# Shaping a minibinder for a Leifsonia DUF1931 protein

The target, a DUF1931 domain-containing protein from Leifsonia, or possibly one domain of it: MHLIGIAAFERFFSAAGLEIDKNDLRRFDDFISDKVADLVETAVGNAQASGRDVVEPQDLPITAGLRESIHAFGRVGETVSLDAILEQLGRRSTPALPLSDEATAELPQIAGGIGVALARSFRVLDESLKTPQPTHWDKATRIFGMLL

The starting binder, with 63 residues: NHHDEEDEEELRELEELEKLLERRIKRLANSKSKEGKYIRKYAKIILYLARERIREYRRRRNQ

The site is mostly helical, taking in target residues from A64 to S69, A117 to E127 and K139 to L148. Every structure and every change in binding described here comes from computation, not experiment.

Each candidate is compared with the working design, the best so far. At first this is the starting binder, which the model cannot place reliably on the target. Mutations are always in the binder.

## L to E at position 14, I to L at position 39

What happens with a new charge in helix 1 and a leucine in helix 2?

Prediction: The candidate is less likely to bind, by the model. Neither design has a reliable placement, so contacts cannot explain why.

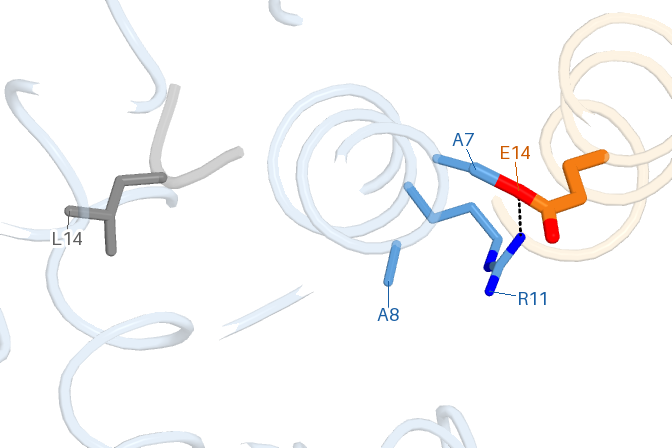
L to E at position 14 near target A7, A8 and R11, with the old binder laid onto the new pose, the old side chain gray, the new one orange and target residues blue. The close-ups each come from a single predicted structure, whose polar contacts are dashed; a bond that most other predictions lack is treated as absent in the text.

## E to Y at position 9, R to F at position 53

How do aromatic rings fare in place of two charges?

Prediction: The calculation disfavors the pair. The binding position remains uncertain, leaving no contacts to interpret.

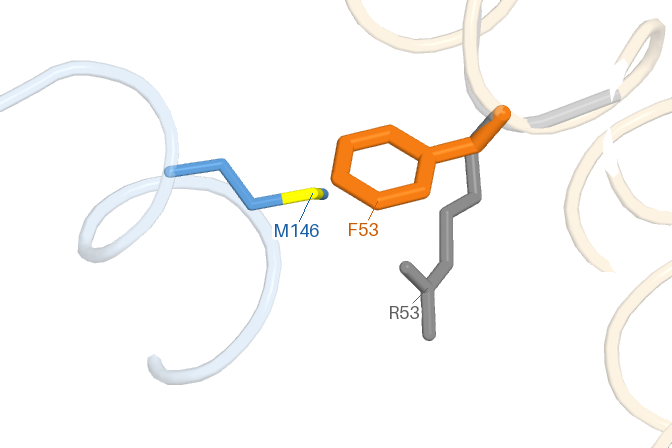
R to F at position 53 near target M146, with the old binder laid onto the new pose.

## Y to Q at position 38

What does a flexible amide do in place of a helix 2 ring?

Prediction: The modelled interaction gets stronger, and this becomes the working design. The binder now has a defined pose. Q38 only grazes target A15, too little to explain the gain.

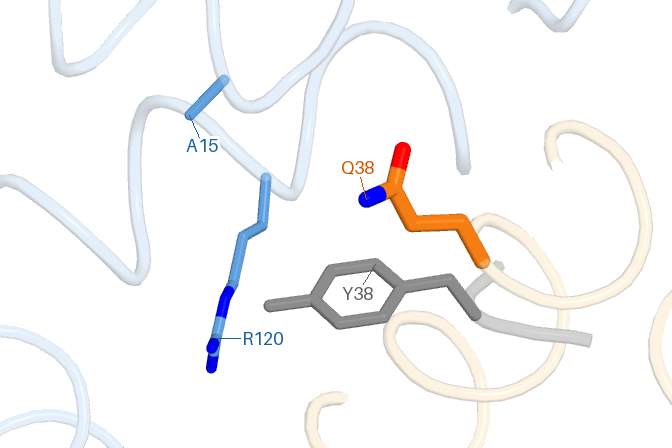
Y to Q at position 38, with target A15 and R120.

## E to F at position 10, Y to D at position 42

What if helix 1 trades an acid for a ring and helix 2 does the reverse?

Prediction: Together they are predicted to weaken binding. F10 rests on target M146, as E10 did. D42 keeps the contact Y42 had with target R120 and adds a salt bridge. That charge pair may not replace a ring's broad surface, though either mutation could be responsible.

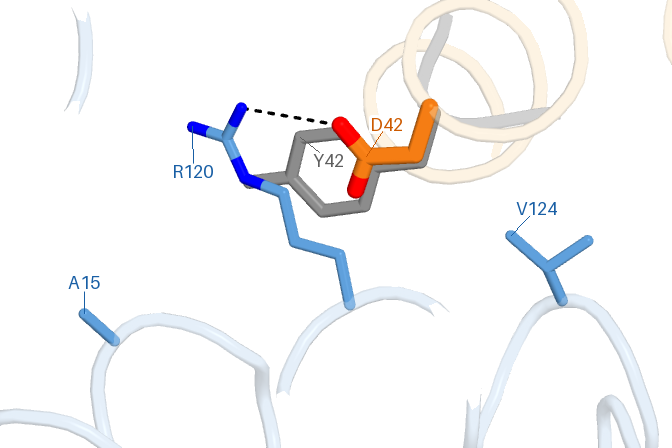
Y to D at position 42, with target A15, R120 and V124.

## L to R at position 14

Does a long, positive side chain suit this helix 1 position?

Prediction: The candidate is much less likely to bind, by the model. L14 lay against target M146, and with R14 no reliable pose remains. A charge is probably a poor partner for that nonpolar side chain.

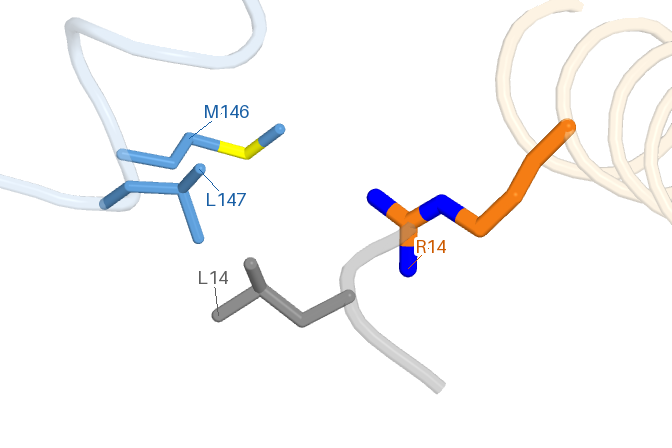
L to R at position 14 near target M146 and L147, with the candidate laid onto the earlier pose.

## L to M at position 49

Does it matter whether this nonpolar helix 2 residue is branched?

Prediction: The modelled interaction gets much stronger, and M49 joins Q38 in the working design. L49 touched target G65 and L147. M49 keeps both and reaches F144 and L148, probably because its longer, flexible chain fits farther into this nonpolar patch.

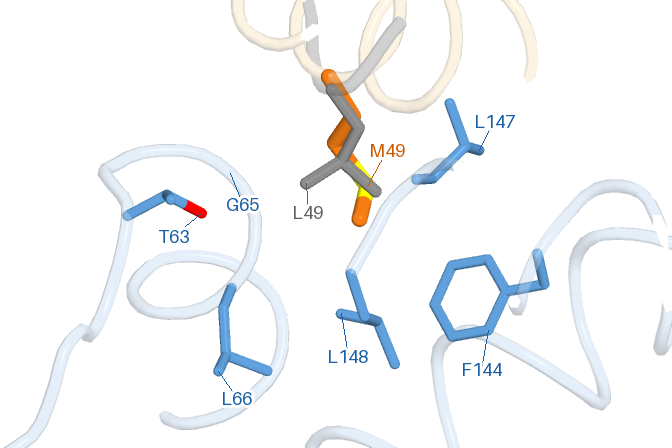
L to M at position 49, with target G65, F144, L147 and L148.

## R to F at position 24

Can a ring stand in for this helix 1 arginine?

Prediction: The calculation strongly disfavors it. R24 formed a salt bridge with target E127 and hydrogen bonds to the backbone of V124 and L125. F24 touches V124 and E127 but can make none of those bonds, which likely explains the loss. Elsewhere, binder Q38 loses a hydrogen bond to the backbone of target A15, and binder R53 stops packing against L147.

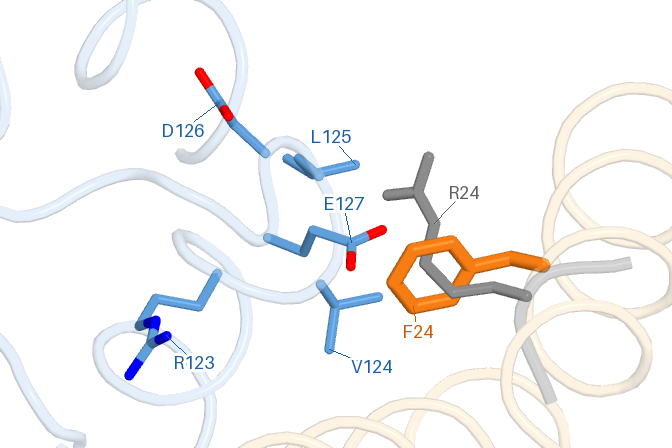
R to F at position 24, with target V124, L125 and E127.

## Y to L at position 42, M to L at position 49

How does helix 2 fare with leucine at both positions?

Prediction: Binding is predicted to weaken sharply. The pose becomes uncertain, so neither Y42's contact with target R120 nor M49's patch has a clear replacement. An earlier working design held a pose with L49 and differed only in having Y42, which suggests that the tyrosine helps seat the binder.

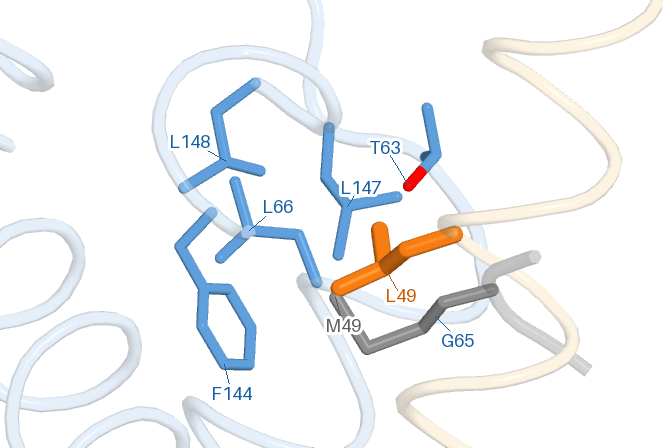
M to L at position 49, with target G65, F144, L147 and L148.

## I to N at position 45

What follows when this helix 2 residue becomes polar?

Prediction: The modelled interaction stays about the same, and I45 remains. I45 leans on target E68, whereas N45 only brushes it, and binder R53 no longer packs against L147. Neither contact appears essential.

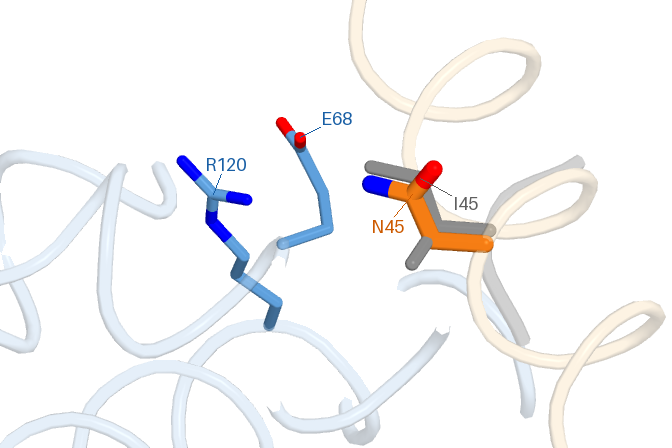
I to N at position 45, with target E68 and R120.

## R to Q at position 53

Does this helix 2 position need its charge?

Prediction: The calculation shows no real preference, so R53 stays. Q53 keeps the contact with target L147 but lacks arginine's hydrogen bond to the M146 backbone, which seems dispensable.

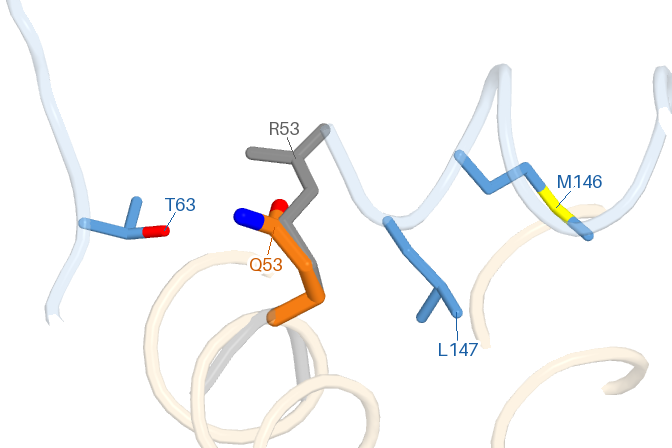
R to Q at position 53, with target M146 and L147.

## L to D at position 14

How does a short acid fare here?

Prediction: The modelled interaction gets much weaker. The pose shifts, and D14 pairs with target R142 instead of covering M146. Binder E10 and E13 also leave M146 for R142, L17 moves onto M146, and Q38 loses its bond to target A15. New salt bridges apparently cannot make up for the disturbed packing.

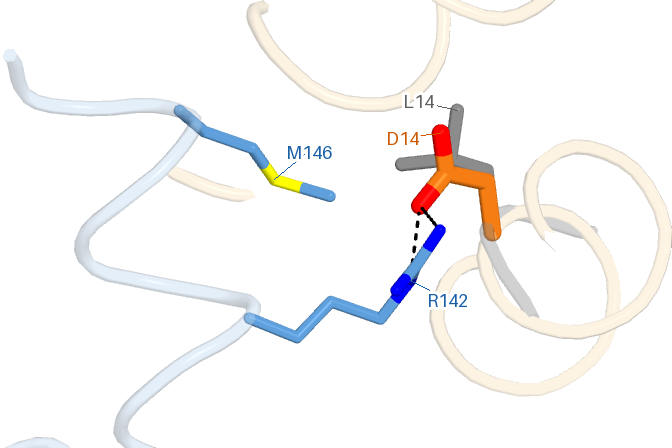
L to D at position 14 near target R142 and M146, with the old binder laid onto the new pose.

## M to I at position 49

Is isoleucine interchangeable with methionine here?

Prediction: The candidate is far less likely to bind, by the model. I49 keeps target G65 and L147 but misses F144 and L148, as leucine did, suggesting that reach matters. Binder Q38, I39 and Y48 also lose contacts with target A15, R123 and A64, respectively.

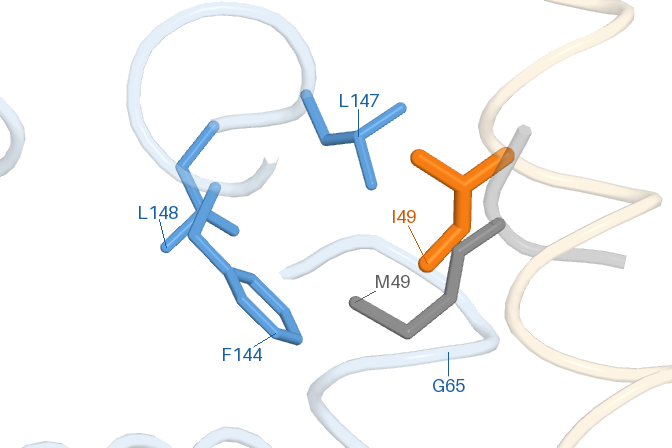
M to I at position 49, with target G65, F144, L147 and L148.

## Q to R at position 38

What does a positive charge do here?

Prediction: Modelled binding hardly changes, and Q38 is kept. R38 rests on target A16 instead of bonding to the A15 backbone, so this position seems to accept different long polar residues.

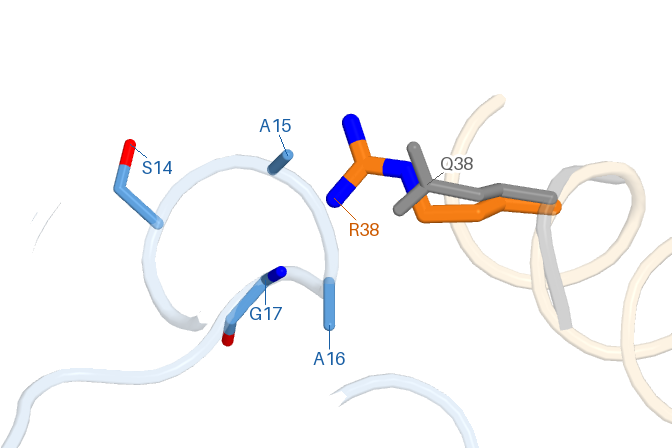
Q to R at position 38, with target A15 and A16.

## E to R at position 13, E to G at position 35

What happens when each helix gives up an acid?

Prediction: The candidate is about as likely to bind, by the model, and is not adopted. The salt bridges from E13 to target R142 and from E35 to target R123 both vanish. R13 still touches target M146, while G35 makes no lasting contact. A new hydrogen bond from binder E52 to target T63 may compensate, or the bridges may contribute little.

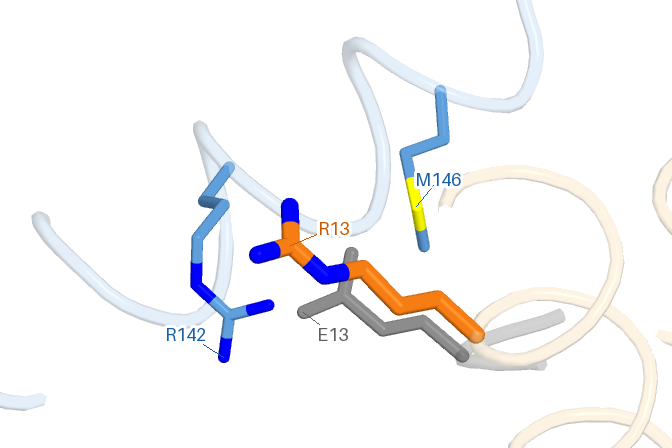
E to R at position 13, with target R142 and M146.

## E to K at position 35, R to L at position 53

How does helix 2 respond to one charge reversed and another removed?

Prediction: The calculation disfavors the combination. K35 puts a positive charge beside target R123, where E35 formed a salt bridge. L53 keeps target L147 but loses the bond to the M146 backbone. Q53 lost that bond harmlessly, so repulsion is a plausible cause, though neither mutation is tested alone.

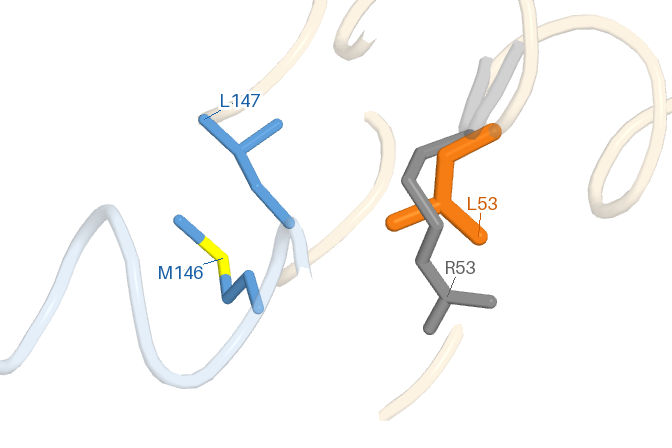
R to L at position 53, with target M146 and L147.

## A to F at position 43

What does extra bulk do at this helix 2 position?

Prediction: It is predicted to weaken binding greatly. A43 sits against target V124, and with F43 the model finds no dependable pose. There is probably no room for a ring.

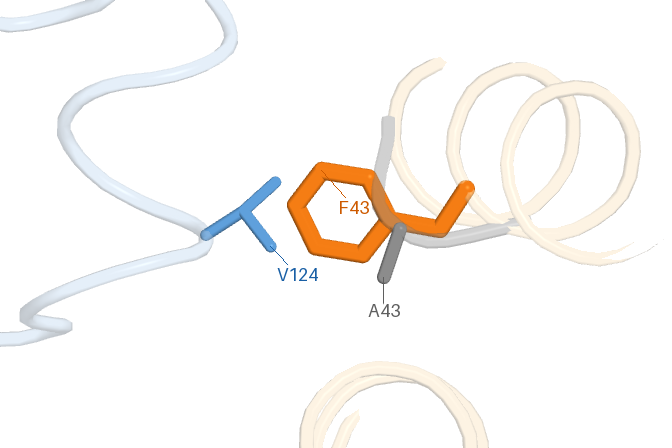
A to F at position 43, with target V124.

## I to Q at position 46, R to M at position 53

What if helix 2 gains an amide and trades a charge for methionine?

Prediction: The modelled interaction becomes far weaker. Q46 keeps the contacts I46 had with target S121 and V124 and adds L147. M53 touches target L147 but loses the bond to the M146 backbone. Burying an amide against largely nonpolar neighbors may be costly, although the two effects cannot be separated.

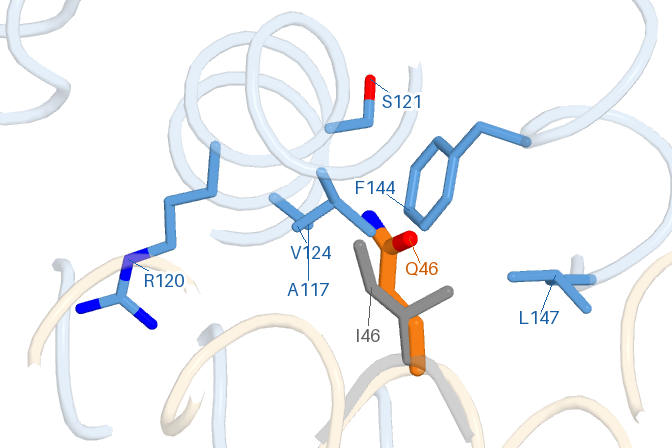
I to Q at position 46, with target S121, V124 and L147.

## L to P at position 20, L to E at position 21

How does helix 1 take a proline and an acid side by side?

Prediction: The pair is heavily disfavored by the calculation. Both leucines only skimmed target V124, yet the pose becomes unreliable. Proline can break a helix and glutamate can disrupt nonpolar packing, so the binder's own fold may suffer.

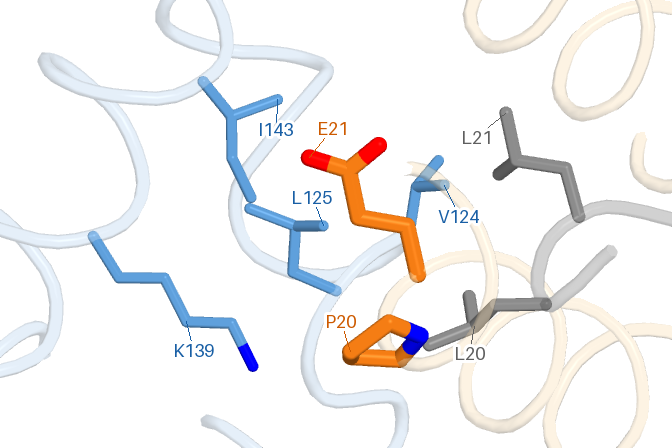
L to P at position 20 and L to E at position 21 near target V124 and L125, with the candidate laid onto the earlier pose.

## L to F at position 17, I to V at position 46

What happens when one nonpolar residue grows in helix 1 and another shrinks in helix 2?

Prediction: The pair is predicted to strengthen binding, and both mutations enter the working design. L17 touched target I143, while F17 also reaches L125, F144 and L147. V46 meets target F144 instead of S121 and V124. The smaller valine may make room for the ring, but neither earns the credit alone.

Binder Y42 gains contact with target V124 and a hydrogen bond to the A117 backbone, and binder R53 bonds to the L147 backbone. Binder M49 gives up F144, and Q38 loses its bond to target A15.

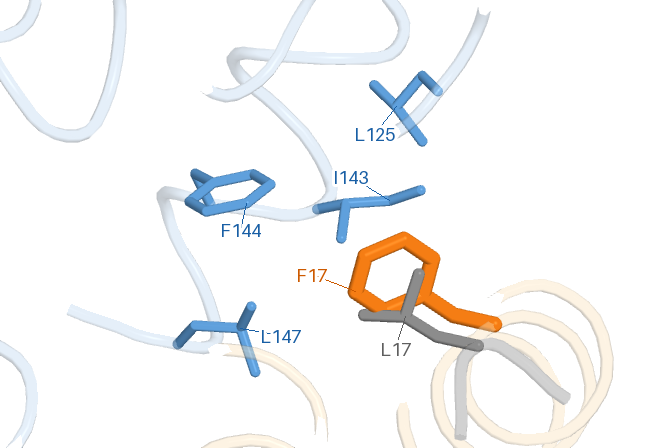
L to F at position 17, with target L125, I143, F144 and L147.

## The resulting design

The best design overall carries F17, Q38, V46 and M49: NHHDEEDEEELRELEEFEKLLERRIKRLANSKSKEGKQIRKYAKIVLYMARERIREYRRRRNQ

Its interface is modelled with confidence, and it is predicted to be far more likely to bind than the starting binder.

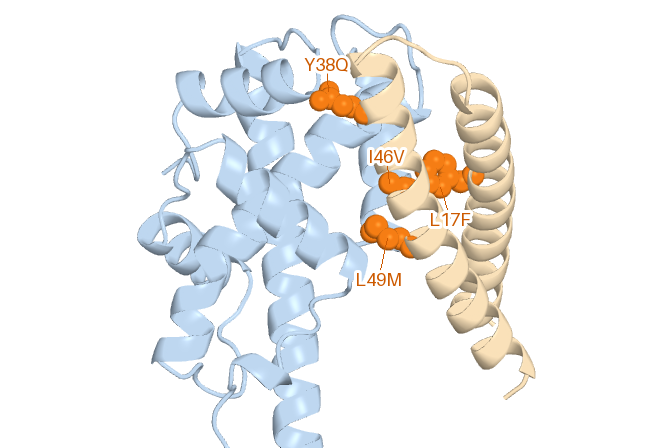
The final complex, with the target pale blue, the binder pale orange and side chains that differ from the start as orange spheres.

## What this target wants

The predictions favor nonpolar side chains fitted closely to target V124, L125, I143, F144 and M146 to L148. On the binder, that means leucine at 14, flexible methionine at 49, small alanine at 43, and phenylalanine at 17 paired with valine at 46. Tyrosine at 42 supplies both packing and a backbone hydrogen bond.

Around this core, the model favors arginine over phenylalanine at 24, although R27 makes the salt bridge to target E127 in the final pose. Positions 38, 45 and 53 accept the polar replacements tried singly, and the salt bridges from E13 and E35 appear optional.

The calculations argue against charge at 14, bulk at 43 and leucine or isoleucine at 49. Less certainly, since these came in pairs, they discourage glutamine at 46, a positive charge at 35 facing target R123, and proline and glutamate at 20 and 21.